# A nanobody against a YqcC-like protein from Paraglaciecola

A phenylalanine, its ring offering a broad nonpolar face, sits in a loop of a YqcC-like domain-containing protein from Paraglaciecola. That loop, a second loop and the helices nearby formed the site for a 121-residue nanobody. All structures here were computed, and every effect on binding was judged from a predicted interface rather than measured.

Target sequence, possibly one domain of the protein: MIMTRSHKEVEILILKLEQSLREAMLWSSFAPSVEALQSKLPFALDTMLFEQWLQFVFIPKMTEIVNTQGILPQNMHLLPMAEQCFGAADNQSAHMQVIKQIDLIFAIS

Starting nanobody: QVQLVESGGGLVQAGGSLRLSCAASGFTFRIYTVHWYRQAPGKEREWVAAINIDTGETHYADSVKGRFTISRDNAKNTVYLQMNSLKPEDTAVYYCNVRAVDDRGIFASYWGQGTQVTVSA

Predicted structure:
Amino acid sequence: MIMTRSHKEVEILILKLEQSLREAMLWSSFAPSVEALQSKLPFALDTMLFEQWLQFVFIPKMTEIVNTQGILPQNMHLLPMAEQCFGAADNQSAHMQVIKQIDLIFAIS
Amino acid sequence: QVQLVESGGGLVQAGGSLRLSCAASGFTFRIYTVHWYRQAPGKEREWVAAINIDTGETHYADSVKGRFTISRDNAKNTVYLQMNSLKPEDTAVYYCNVRAVDDRGIFASYWGQGTQVTVSA
Repeated sequence: MIMTRSHKEVEILILKLEQSLREAMLWSSFAPSVEALQSKLPFALDTMLFEQWLQFVFIPKMTEIVNTQGILPQNMHLLPMAEQCFGAADNQSAHMQVIKQIDLIFAIS
Repeated sequence: QVQLVESGGGLVQAGGSLRLSCAASGFTFRIYTVHWYRQAPGKEREWVAAINIDTGETHYADSVKGRFTISRDNAKNTVYLQMNSLKPEDTAVYYCNVRAVDDRGIFASYWGQGTQVTVSA
């Protein structure tokens, strides 16, 4: 059975994502500039690292959708970018495991 | 031009120790974290440890906790990885990775060339 995503499940996963990024020292105390956040490239690759995109673009957007009960996106594939940027995960890499769970919950049946 | 120079690799017997260095020069950007990664032949790159340059906070992969210690010397713009109780499975090329932010708020990371660590049985 394909797991069905819900706003509650998304809320739980984005909290776990933040925690796992902090534990891997990938959570930044510095925000990207307004100019950096206006990047037109996928994942803002020209102005920030993937972890800044997760922290400052992805998590805030998902949090807003959860808080407003808005429409959740379809067909999210974060894991390939995470593997490129963080290296291949083993079972001990918490942030990679959470990213796998995010991709699974957003898979379309 | 930004340069990262890793050093301190070599051949050591199991149970031995090595200290790796990552010296940064030519940065006009603010370095905020330094990470160590390693890659064994035929394997994917694996995260090892990280340090926050401002606070000194450190984090380690489970496979190296208690054996490896990351530290900094901000005056020399250098980060160290003290590796104790080395095991053959620690054999890899070790890379430092510097994460920095410029005055426009643009983030980037920079990789060193790597230094080989070989641990014989």

Residues are numbered sequentially along each chain, not by an antibody scheme. Each round made one edit to the parent, the best design up to that point.

## Round 1: A108S

The nanobody's A108, in CDR3, only grazed the target's L49. Replacing it with serine was predicted to leave binding about the same, and the parent was retained. Serine was just as marginal a neighbor to L49, so its hydroxyl apparently had little to gain or disturb.

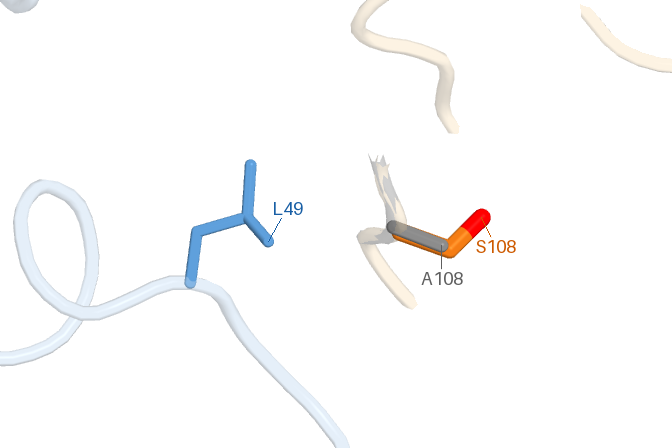
A108S beside the target's L49, with the old side chain in gray, the new one in orange and target residues in blue. Throughout, dashed lines are the polar contacts of just the one model drawn; the text goes by what most predictions agree on, which may be fewer bonds.

## Round 2: Y32M

In CDR1, Y32 formed a hydrogen bond with the target's Q52. Methionine here was predicted to boost binding, and this design became the parent. The hydrogen bond disappeared, but M32 settled against the target's F30, as did the nanobody's V101. A flexible chain probably fitted beside that ring more easily than a rigid tyrosine.

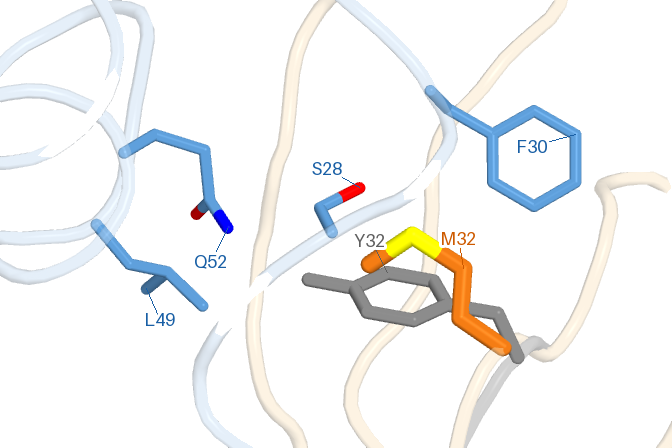
Y32M with the target's S28, F30, L49 and Q52.

## Round 3: R99H

R99 of CDR3 lay against the target's L26 and L49 and made a salt bridge with its E51. The histidine variant was expected to be a far weaker binder and was dropped. H99 kept L49 but lost L26 and offered E51 only a hydrogen bond, while the nanobody's V101 left the target's F30. Histidine, shorter and mostly neutral, likely could not match arginine's combination of reach and charge.

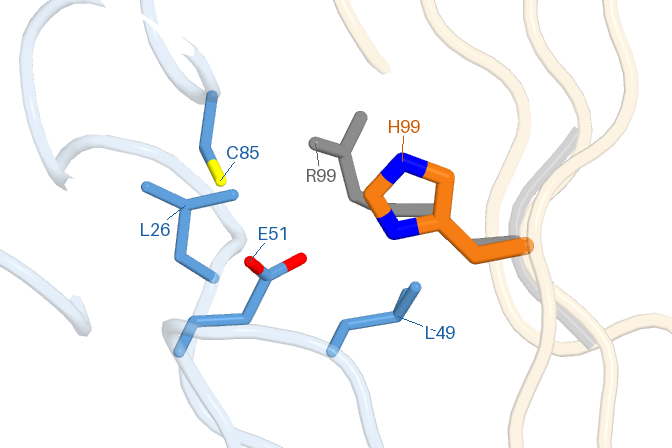
R99H among the target's L26, L49, E51 and C85.

## Round 4: T33M

T33, in CDR1, brushed the target's M25. A change to methionine was predicted to diminish binding, so threonine stayed. Yet M33 made fuller contact with M25, and the nanobody's H35 gained a hydrogen bond to that residue's backbone. These additions do not explain the loss.

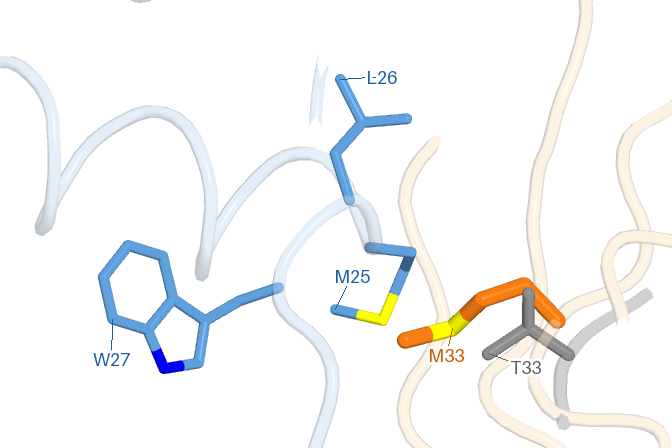
T33M near the target's M25, L26 and W27.

## Round 5: R30H

The nanobody's R30, in CDR1, rested against the target's F30. With histidine in its place, the design was expected to be a stronger binder and took over as parent. H30 touched the same residue, leaving the cause uncertain. A compact ring may suit a phenylalanine neighbor at this spot better than a long, charged chain.

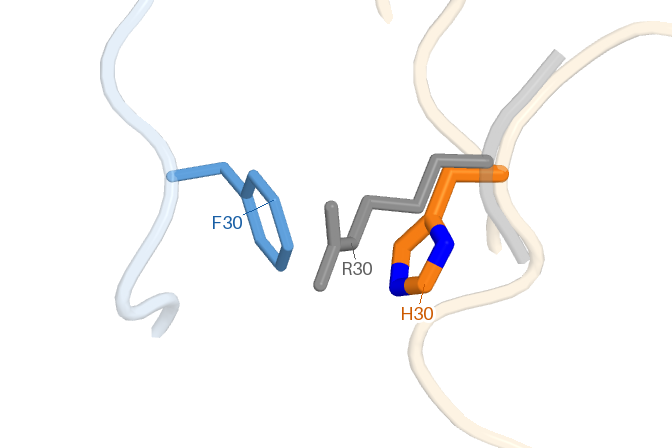
The nanobody's R30H edit next to the target's F30.

## Round 6: M32E

The parent's M32 leaned on the target's F30. Glutamate made no clear difference to predicted binding, and methionine was kept. E32 still touched F30, added contact with the target's S28, and formed hydrogen bonds with S28 and the backbone of S29. The nanobody's F107 also reached S28. The new bonds perhaps only repaid the cost of stripping water from a charged group.

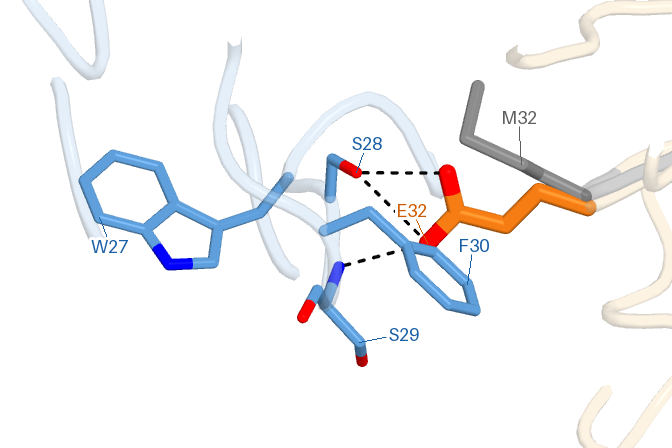
M32E with the target's W27, S28, S29 and F30.

## Round 7: F107W

F107 of CDR3 nestled among the target's F30, A31, P32, M48 and Q52, and its backbone formed a hydrogen bond with that of the target's T47. Tryptophan was predicted to diminish binding sharply and was rejected. The variant could not be placed reliably on the target, so its contacts are unknown. The niche may be shaped too closely around phenylalanine to accept a different, larger ring.

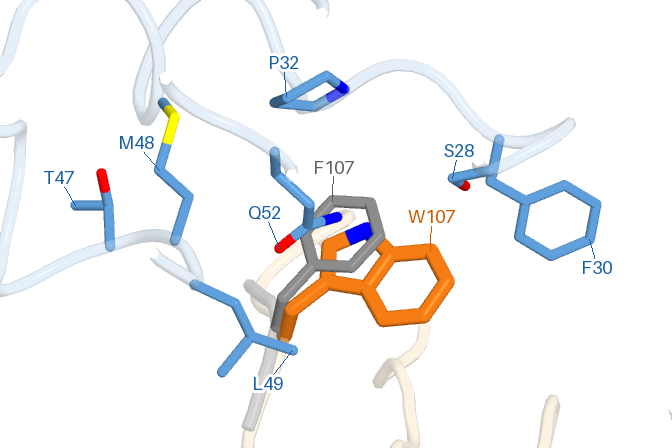
F107W with the target's S28, F30, P32, T47, M48, L49 and Q52.

## Round 8: M32F

This edit put phenylalanine in place of the nanobody's M32, which adjoined the target's F30. A much weaker binder was expected, and the parent stood. F32 did touch F30, so contact alone was not enough. Since methionine and glutamate both fared better than the aromatic residues, the position seems to favor flexibility, with tyrosine's hydrogen bond perhaps having partly offset an awkward ring.

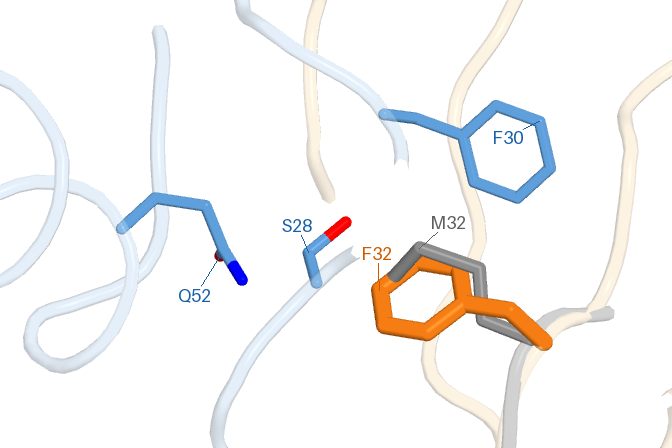
M32F beside the target's S28, F30 and Q52.

## Round 9: A50S

In CDR2, the methyl group of A50 met the target's M25. Serine was predicted to diminish binding and was not carried forward. The contact survived, but it now brought a hydroxyl near a nonpolar side chain, plausibly giving up water without finding a partner across the interface.

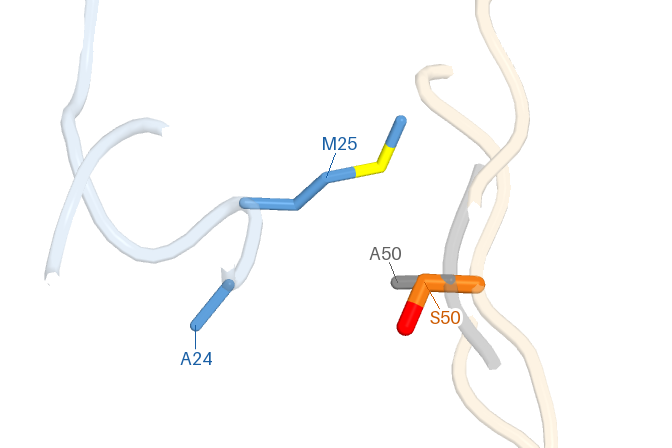
A50S near the target's A24 and M25.

## Round 10: V101A

V101, in CDR3, sat against the target's F30. Trimming it to alanine was predicted to diminish binding greatly, so valine remained. A101 had no consistent contact with the target. Valine's branches probably supplied nonpolar cover for F30 that a lone methyl could not.

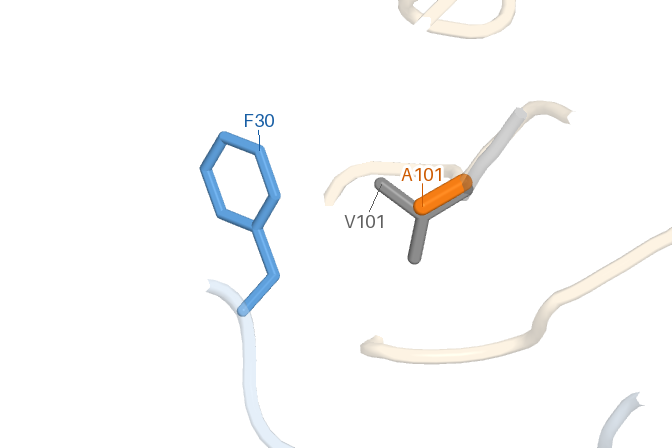
V101A and the target's F30.

## Round 11: I106Y

I106 of CDR3 touched the target's A36 and T47. The tyrosine variant was expected to be a stronger binder and became the new parent. Y106 preserved those contacts and extended to the target's E35, lying against it and forming a hydrogen bond. Elsewhere, the nanobody's T33 closed on the target's M25. A broad ring with a polar tip seems well matched to this partly nonpolar, partly acidic patch.

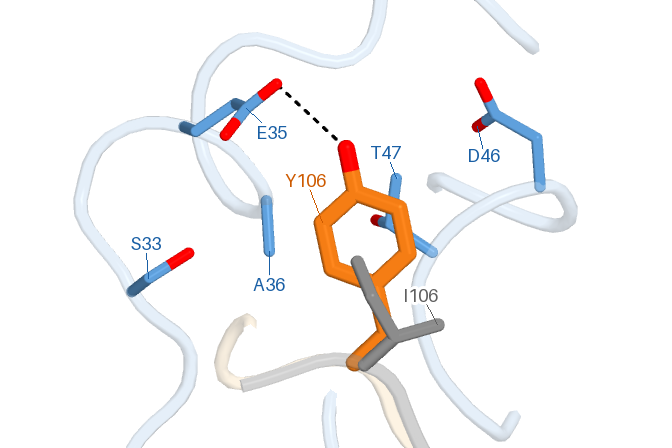
I106Y with the target's S33, E35, A36, D46 and T47.

## Round 12: Y106Q

The parent's Y106, spanning the target's E35, A36 and T47, was changed to glutamine. This was predicted to diminish binding, and tyrosine was retained. Q106 held only T47, and the nanobody's T33 slipped from the target's M25. Glutamine can donate hydrogen bonds, but it apparently lacked the nonpolar bulk that let both isoleucine and tyrosine cover A36.

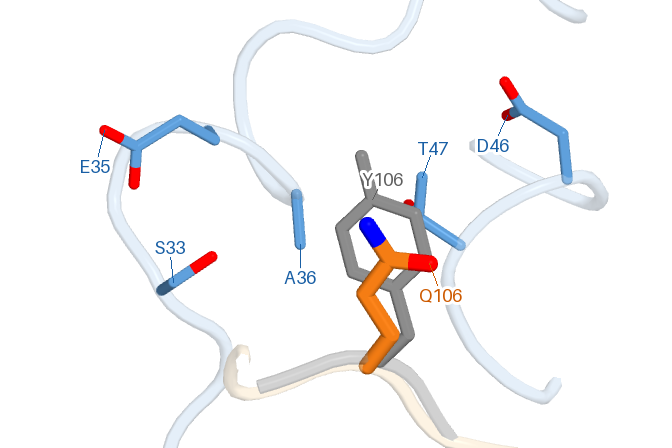
Y106Q with the target's S33, E35, A36, D46 and T47.

## Round 13: D102S

D102, in CDR3, made no lasting contact with the target. The serine variant was expected to bind about as well as the parent, which stayed in place. S102 also stood clear of the target, which may explain the tolerance. A salt bridge appeared between the nanobody's R104 and the target's E35, but brought no evident benefit.

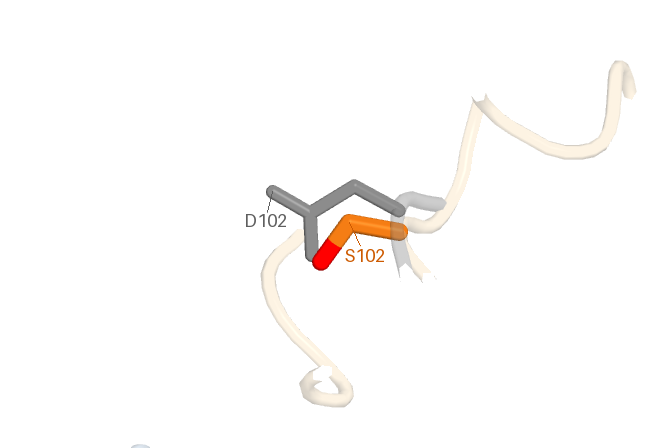
D102S, with no target residue close enough to be drawn.

## Round 14: S109I

The small S109 of CDR3 abutted the target's L49. Isoleucine here gave what was expected to be a far weaker binder, and it was discarded. No dependable arrangement of the complex emerged. Although isoleucine and leucine are chemically compatible, the branched chain may have lacked room or distorted CDR3.

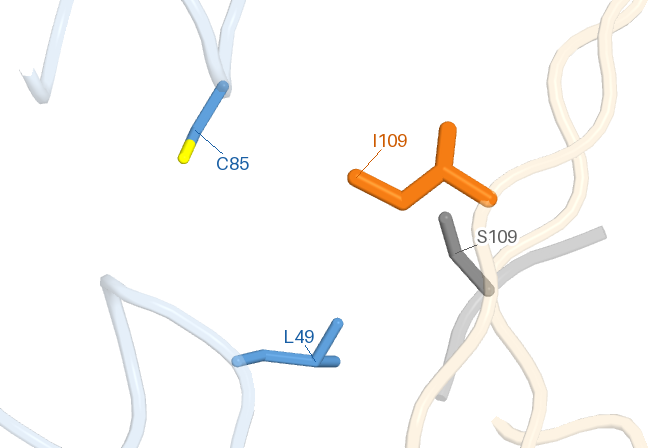
S109I near the target's L49 and C85.

## Round 15: F107L

In this parent, F107 contacted the target's F30, A31, P32, M48, L49 and Q52, and kept its backbone hydrogen bond to the target's T47. Leucine was predicted to diminish binding severely, and the edit was set aside. As with tryptophan, the binding geometry was left uncertain. Losses with both a smaller and a larger nonpolar residue suggest that the niche selects for phenylalanine's size and flat shape.

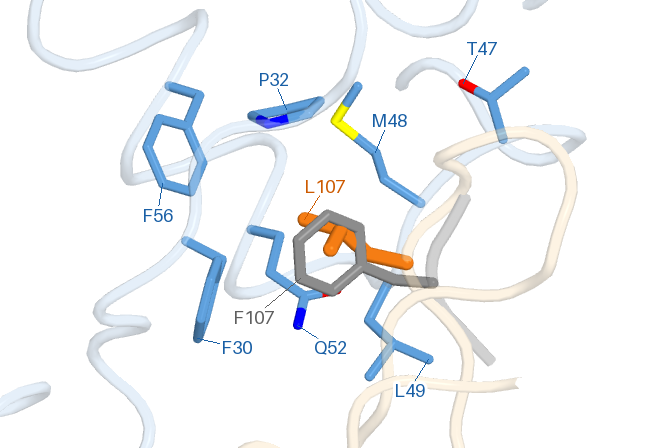
F107L with the target's F30, P32, T47, M48, L49, Q52 and F56.

## Round 16: E57D

E57, in CDR2, ran alongside the target's M25. Shortening it to aspartate left predicted binding essentially unchanged, and the parent was kept. D57 still touched M25, although the nanobody's T33 and H35 no longer did. The exact length of this acidic side chain seemed to matter little.

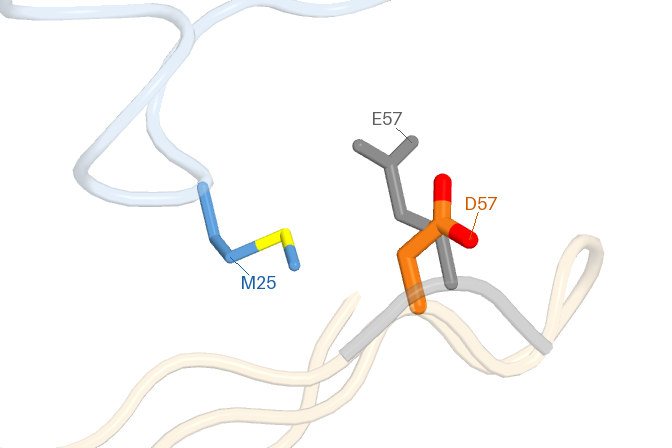
E57D beside the target's M25.

## What the target favors

The best design carried Y32M, R30H and I106Y. Its interface was modelled with confidence, and it was expected to be a far stronger binder than the starting nanobody.

Final nanobody: QVQLVESGGGLVQAGGSLRLSCAASGFTFHIMTVHWYRQAPGKEREWVAAINIDTGETHYADSVKGRFTISRDNAKNTVYLQMNSLKPEDTAVYYCNVRAVDDRGYFASYWGQGTQVTVSA

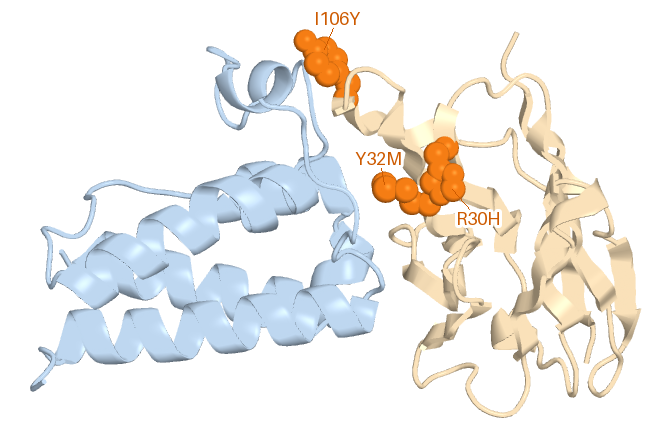
The final complex, with the target in pale blue, the nanobody in pale orange and the side chains changed by R30H, Y32M and I106Y as orange spheres.

The predictions favored an interface anchored by CDR3. There the nanobody needed phenylalanine at 107 between the target's loops, arginine at 99 to pair with the target's E51, and a small serine at 109 beside the target's L49. Tyrosine was the best residue tried at 106, combining nonpolar cover with a hydrogen bond to the target's E35.

Around the target's F30, the preferred nanobody residues were histidine at 30, valine at 101 and a flexible methionine or glutamate at 32. Near the target's M25, they were threonine at 33 and alanine at 50. The nanobody's H59 and the backbones of R104 and G105 supplied hydrogen bonds at both start and finish but were never tested, while positions 57, 102 and 108 tolerated the modest edits tried.

The predictions argued against resizing the nanobody's 107, shortening 99 or 101, placing a ring at 32, enlarging 33 or 109, and making 50 polar or 106 a glutamine. Extra contacts alone did not ensure better predicted binding; the shape and chemistry of each side chain appeared to count for more.